The target is a spore coat protein from Desulfuribacillus.

Target sequence: MSNMSPMKQMTLSEKDLMYINDELNTELLMVKRYHEAAQQVTDQELQHAFRQACDMHQRHYQTILSHLQGMSQGQMQ

Starting antibody Fv, numbered sequentially along each chain: VH: QVQLVQSGAEVKKPGSSVKVSCKASGYTFKLYNIHWVRQAPGQGLEWIGYISPVFDFSEYNQNFKDKATITADESTNTAYMELSSLRSEDTAFYFCARSFNVVDYWGQGTTVTVSS VL: DIQLTQSPSSLSASVGDRVTMSCKSSQSLLDSDTQKHGLAWYQQKPGKAPKLLIYWASNLHSGVPSRFSGSGSGTDFTLTISSLQPEDIATYYCHQMFSGGTFGGGTKLEIK

A model of the two together, with the target as the first chain:
Amino acid sequence: MSNMSPMKQMTLSEKDLMYINDELNTELLMVKRYHEAAQQVTDQELQHAFRQACDMHQRHYQTILSHLQGMSQGQMQ
Amino acid sequence: QVQLVQSGAEVKKPGSSVKVSCKASGYTFKLYNIHWVRQAPGQGLEWIGYISPVFDFSEYNQNFKDKATITADESTNTAYMELSSLRSEDTAFYFCARSFNVVDYWGQGTTVTVSS
Amino acid sequence: DIQLTQSPSSLSASVGDRVTMSCKSSQSLLDSDTQKHGLAWYQQKPGKAPKLLIYWASNLHSGVPSRFSGSGSGTDFTLTISSLQPEDIATYYCHQMFSGGTFGGGTKLEIK
């Protein structure tokens, strides 16, 4: 049985890549905005909430990017 | 293949500062965070903070906000941690470590000794 | 910052024993979007850097012996060694990357 599934060998459409890139840019923006917000507020509960949101969007960015890197790597090989 | 190589041991006097380097190789530097972690003699691991080159910011443990400054130079694939106003309590072994979703590779560690 | 409390602080067991140790978080480590817990377990031997054992609470890292396993959810997590070996003498740390990157206080494991 092949270690490569048909799904891992599939190429992404140009439209798929546009949506993924838009999502990555959105996550990047959200990370930066929540980081800035956490630096500007003095209320500890609000500051904590903004830092948690920042961390969440960092994880989303990294998850999307790792999936894209896996598909791109399979595509090149 | 992934490698984190830290600068050598430091002996410092109280009140001075120290800057430890962490040179990365074998991966795309910008895409991974670099954490700094210290371990005082006979004690546990203490997280200092990290730098995210892709997001262009550093984040710190609250206990280290006025003590540590973490920076990175993408042109040399090197992260730095500077400790200011050194006290004897800052004597420890200092690690850098790479993370994407989890910390997976560690530097060899750097001993910083603060004594009169 | 999220606090991680490990227990016991030290543990002594015989070769072949089943060993468990606990990590409790001051808040849930569940990422609602991925359904993964941002908790990892590390092994550290004296004079060495920590070594990753378990990530996402229960995923065994590549090259780690299958006698190691992680379990738990929310705020309560457990590392288990199913049959203790002499080379497992170490201090074990839990580590969260849900927010920041704090460590537990460690559990020192010794062989009787």

All structures and binding changes described here are computed predictions, not laboratory measurements.

The first variant swaps M to R at VL position 97, where the methionine only grazes target R59. Predicted affinity is about the same, so the starting design remains the incumbent, the best design so far. In a shifted pose, the arginine forms a salt bridge with target D55 but lies near the like-charged R59, which loses its hydrogen bond to the VL F98 backbone. Gains and losses probably cancel.

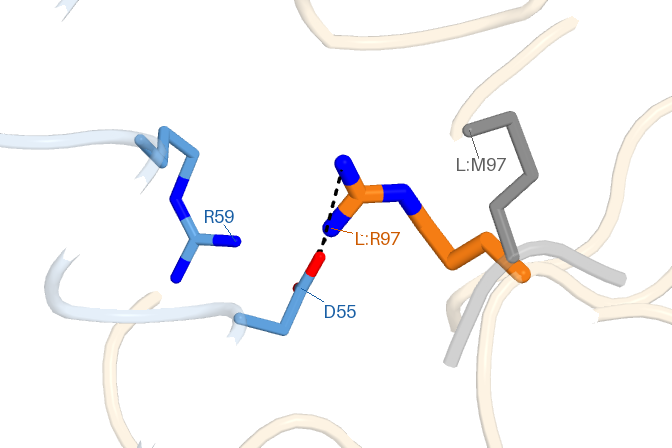
M to R at VL 97 near target D55 and R59, with the old binder overlaid on the new pose (old side chain gray, new orange, target residues blue). The close-ups each come from a single predicted structure, whose polar contacts are dashed; the text counts only contacts that most of the models share.

The next variant pairs F to Y at VH position 55 with D to N at VL position 31. The phenylalanine rests against target L28, V31, Q58 and Y61, and the aspartate forms a salt bridge with target R59. The modelled outcome is a less stable complex. No reliable pose emerges. Burying a hydroxyl or removing the charge could each be costly, but their effects cannot be separated.

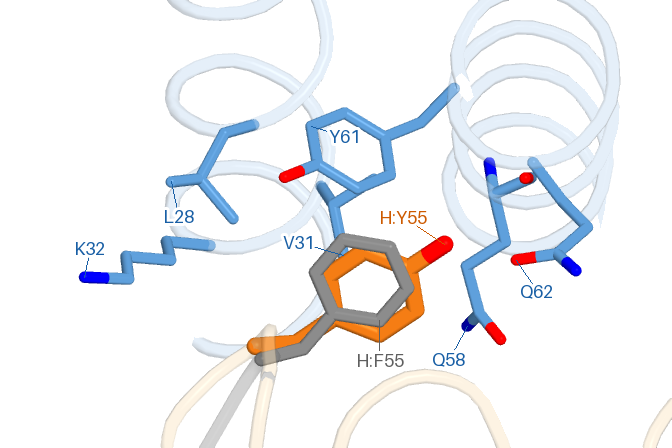
F to Y at VH 55, with target L28, V31, Q58 and Y61.

Another pair changes N to S at VH position 33 and F to D at VH position 57. The asparagine brushes target Q58 and Q62, while the phenylalanine covers target V31, H35 and C54. These swaps are expected to weaken the complex. The pose is uncertain. A carboxylate probably suits that largely nonpolar patch poorly, though the serine may also contribute.

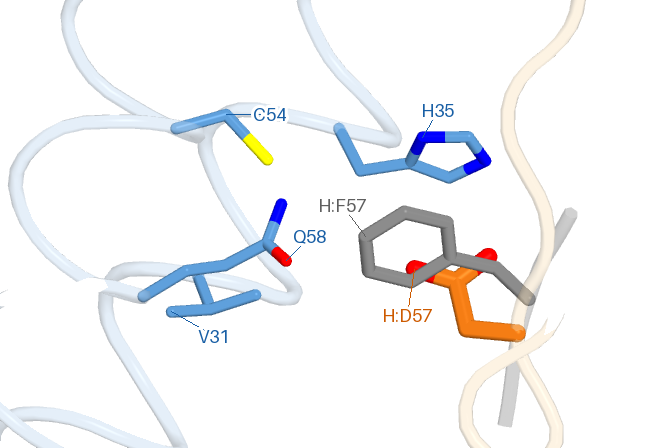
F to D at VH 57, overlaid on the earlier pose, with target V31, H35 and C54.

Y to E at VH position 50 comes with D to W at VL position 33. The tyrosine hydrogen-bonds to target Q58, and the aspartate to target H60. The variant is predicted to bind about as tightly as the incumbent. The glutamate makes no lasting contact, but the tryptophan lies against target H60 and I64, and VH N101 gains hydrogen bonds to target Q62 and T63, perhaps compensating.

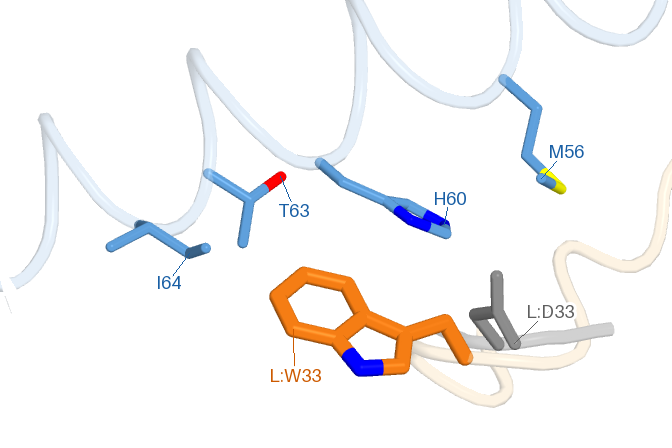
D to W at VL 33, with target M56, H60, T63 and I64.

N to W at VH position 33 replaces the small amide beside target Q58 and Q62. Predicted affinity falls. The binder cannot be placed with confidence, and a plausible reason is that the site has no room for an indole ring.

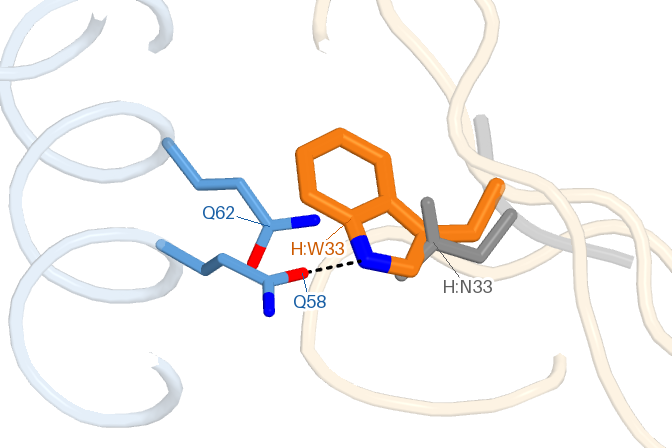
N to W at VH 33, with target Q58 and Q62.

L to I at VH position 31 reshapes a side chain that leans on target L65. The computed stability of the complex is essentially unchanged. Isoleucine keeps the same contact, so the position of the branch seems unimportant.

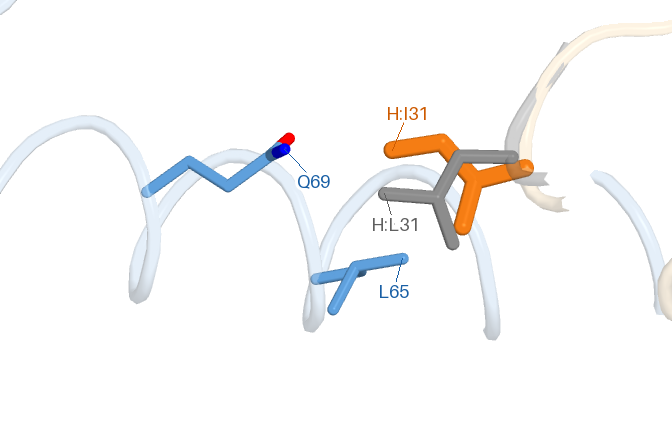
L to I at VH 31, with target L65 and Q69.

F to T at VH position 100 removes a ring lying against target Q62 and S66. This swap is expected to leave the complex about as stable as before. Threonine scarcely reaches either residue, but the pose shifts, adding hydrogen bonds from VH Y32 to target Q69 and from VL D31 to target H60. These may offset the lost packing.

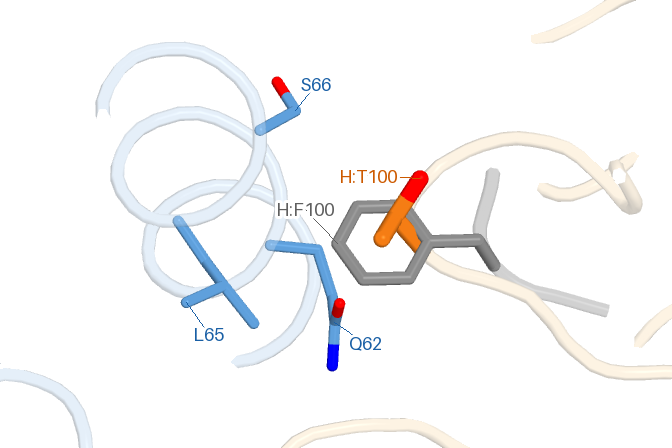
F to T at VH 100, with target Q62, L65 and S66.

F to Q at VH position 57 replaces the ring over target V31, H35 and C54 with a neutral amide. The variant is predicted to bind less tightly than the incumbent, still the starting design. No dependable pose results. Together with the earlier aspartate, this suggests that the patch prefers a nonpolar partner.

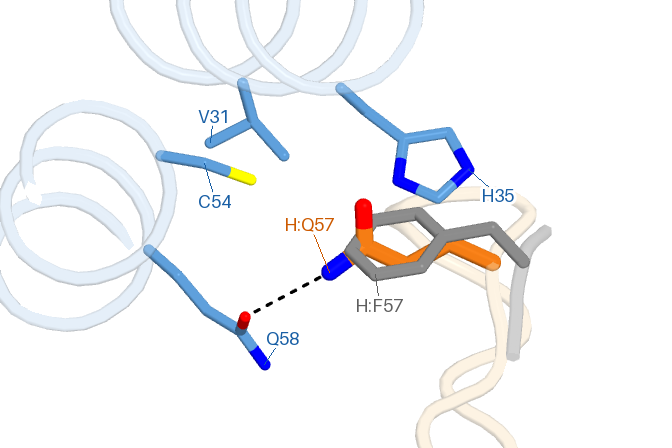
F to Q at VH 57, with target V31, H35 and C54.

E to N at VH position 59 changes a residue in marginal contact with target R51. Predicted affinity improves, and this variant becomes the incumbent. The asparagine only skims target R51 and D55, but VH Y50 gains a hydrogen bond to D55, and VH N101 gains bonds to target R59 and Q62. Removing a negative charge near D55 may let the surfaces settle closer.

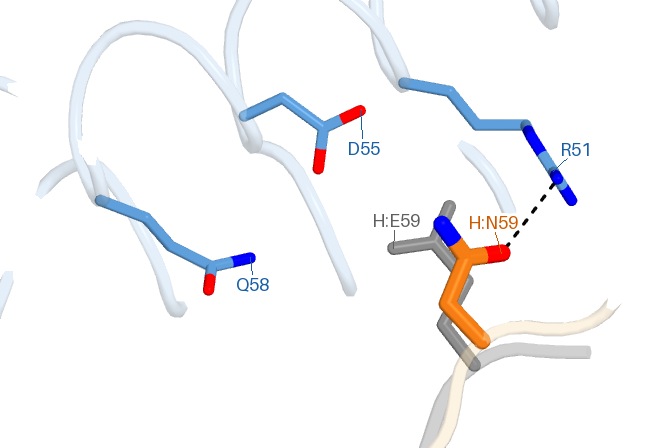
E to N at VH 59, with target R51, D55 and Q58.

D to T at VL position 33 alters a residue that sits against target H60. The modelled outcome is a more stable complex, and the swap is carried forward. Threonine touches the same histidine, so the contacts do not explain the gain. A neutral side chain may simply be easier to withdraw from water.

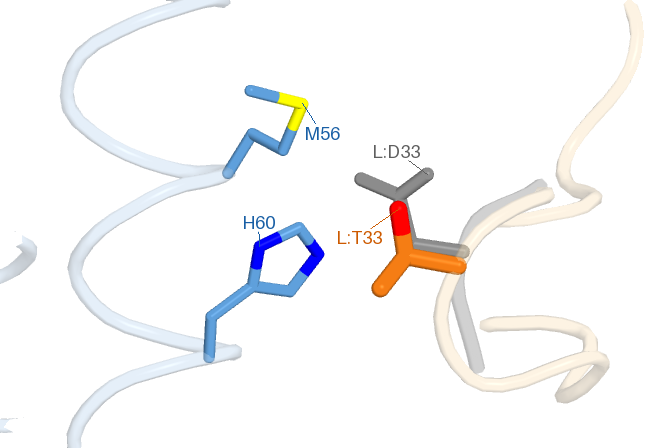
D to T at VL 33, with target M56 and H60.

S to F at VH position 52 enlarges a residue that just reaches target Q58. The swap is expected to weaken the complex. The new ring meets target L28 and V31, but the pose shifts, and VH F55 leaves target Q58 and Y61 for K32. Phenylalanines at VH 52, 55 and 57 may crowd one another.

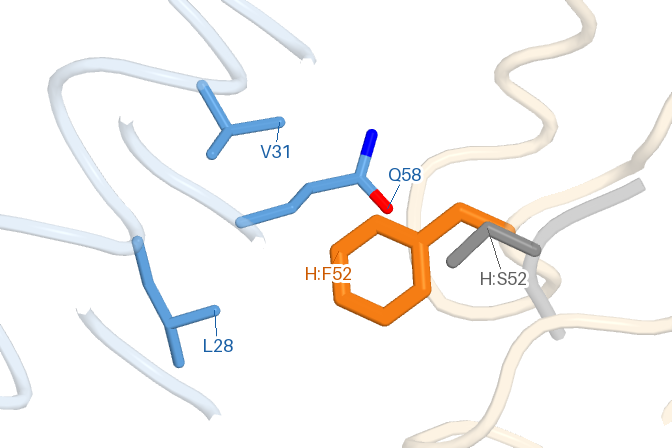
S to F at VH 52, with target L28, V31 and Q58.

L to N at VH position 31 replaces a leucine that now only brushes target Q62, L65 and Q69. The variant is predicted to bind about as well as the incumbent, which stays. Asparagine remains loosely beside Q62 and Q69, suggesting that little depends on a hydrophobic group here.

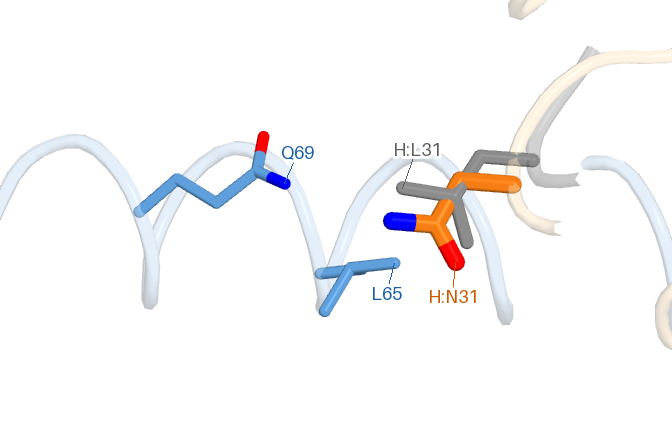
L to N at VH 31, with target L65 and Q69.

N to D at VH position 101 changes a residue that nestles against target R59 and Q62 and hydrogen-bonds to the R59 backbone, Q62 and T63. Predicted affinity drops. In a shifted pose, aspartate hardly reaches Q62, and VH N33 loses its bond to target Q58. The aspartate side chain cannot donate hydrogen bonds as the amide can, which probably undoes the network.

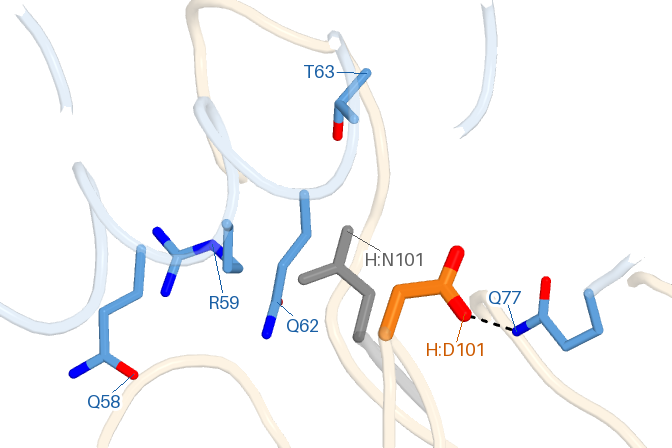
N to D at VH 101, with target Q58, R59, Q62 and T63.

F to V at VH position 100 removes the ring now spanning target Q62, L65 and S66. The computed outcome is a far less stable complex. There is no trustworthy pose to inspect. Lost packing is a likely cause, yet the similarly sized threonine was tolerated earlier. Either its hydroxyl matters, or the earlier design could rearrange more readily.

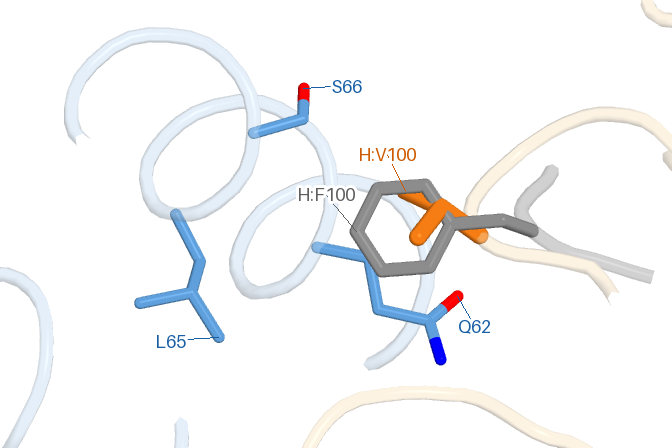
F to V at VH 100, with target Q62, L65 and S66.

L to N at VH position 31 returns alongside F to V at VH position 57. The leucine lies loosely by target Q62, L65 and Q69, and the phenylalanine covers target V31, H35 and C54. The pair is expected to strengthen the complex, and both swaps are kept. Asparagine grazes Q62, while valine rests on H35. Since the asparagine alone made little difference, the gain probably comes from the smaller, still nonpolar valine or from the combination.

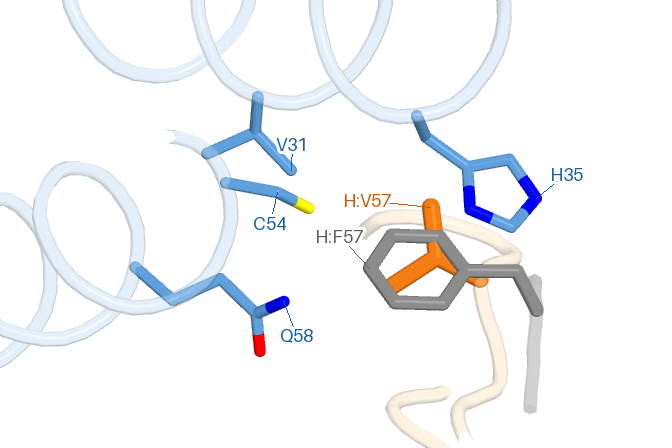
F to V at VH 57, with target V31, H35 and C54.

S to F at VH position 52 is tried on this incumbent, where the serine still just reaches target Q58. The variant is predicted to bind more tightly and becomes the incumbent. The ring fits against target L28, V31, Q58 and Y61, taking over V31 and Q58 from VH F55. VH N31 also gains hydrogen bonds to target Y61 and Q62. The same swap was unfavorable beside VH F57, so the valine has probably made room for it.

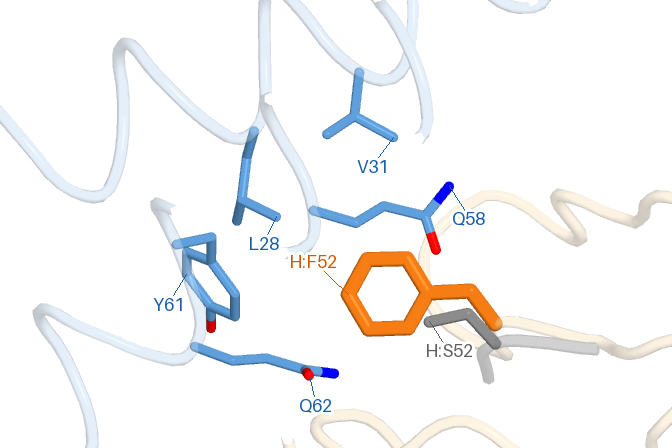
S to F at VH 52, with target L28, V31, Q58 and Y61.

T to I at VL position 34 replaces a residue in faint contact with target H60. Predicted affinity rises, and the swap is retained. Isoleucine and VL W56 now press against target R59, which also gains a hydrogen bond to the VL M97 backbone while losing its packing with VL F98. The hydrocarbon portion of the arginine probably benefits from nonpolar neighbors.

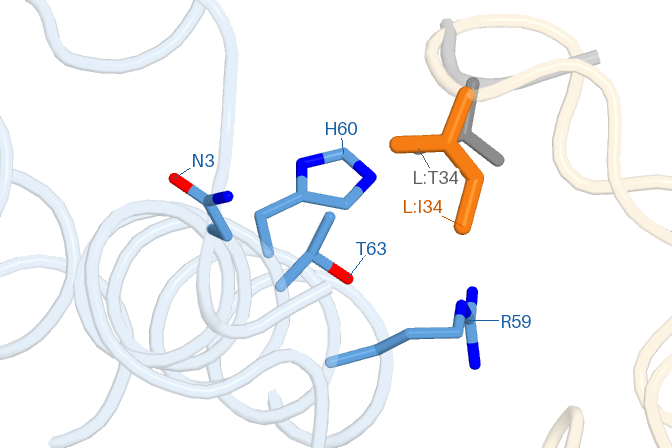
T to I at VL 34, with target R59, H60 and T63.

T to Q at VL position 33 lengthens the side chain resting on target H60. The modelled complex is about equally stable, so threonine stays. Glutamine makes the same contact, consistent with a site that accepts varied neutral residues.

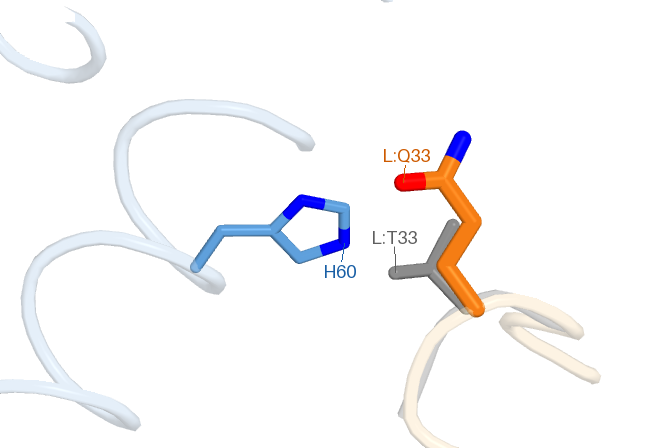
T to Q at VL 33, with target H60.

The best design overall carries N31, F52, V57 and N59 in VH, and T33 and I34 in VL. It is predicted to bind far better than the starting design, with a confidently modelled interface.

Final sequence: VH: QVQLVQSGAEVKKPGSSVKVSCKASGYTFKNYNIHWVRQAPGQGLEWIGYIFPVFDVSNYNQNFKDKATITADESTNTAYMELSSLRSEDTAFYFCARSFNVVDYWGQGTTVTVSS VL: DIQLTQSPSSLSASVGDRVTMSCKSSQSLLDSTIQKHGLAWYQQKPGKAPKLLIYWASNLHSGVPSRFSGSGSGTDFTLTISSLQPEDIATYYCHQMFSGGTFGGGTKLEIK

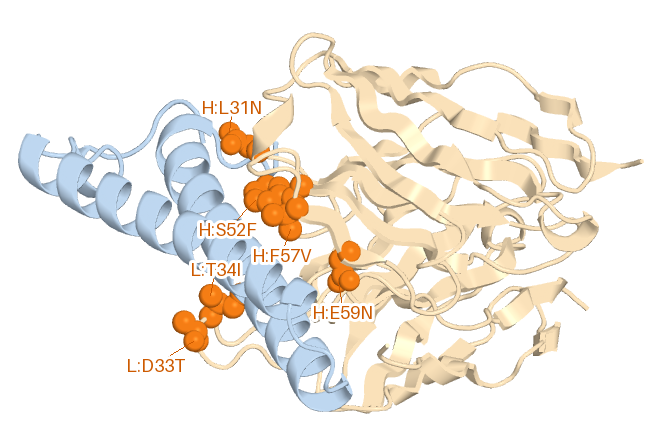
The final complex, with the target pale blue, the binder pale orange and side chains that differ from the start as orange spheres.

The predictions favor a binder that covers target L28, V31, H35 and Y61 with nonpolar side chains sized to fit together: rings at VH 52 and 55, with a small valine at VH 57. Polar residues at VH 57 fare poorly, as do rings at all three positions. A ring at VH 100 is worth keeping over target Q62, L65 and S66.

Along target D55, Q58, Q62 and T63, the predictions favor neutral hydrogen-bonding partners, supplied by VH N31, N33, Y50, N59 and N101. Acidic residues at VH 59 or 101 and a bulky ring at VH 33 are best avoided. Negative charge appears better placed at VL 31, where it pairs with target R59 while VL I34 and W56 provide nonpolar cover and the VL 97 and 98 backbones add hydrogen bonds. Beside target H60, a neutral residue such as threonine or glutamine is favored at VL 33.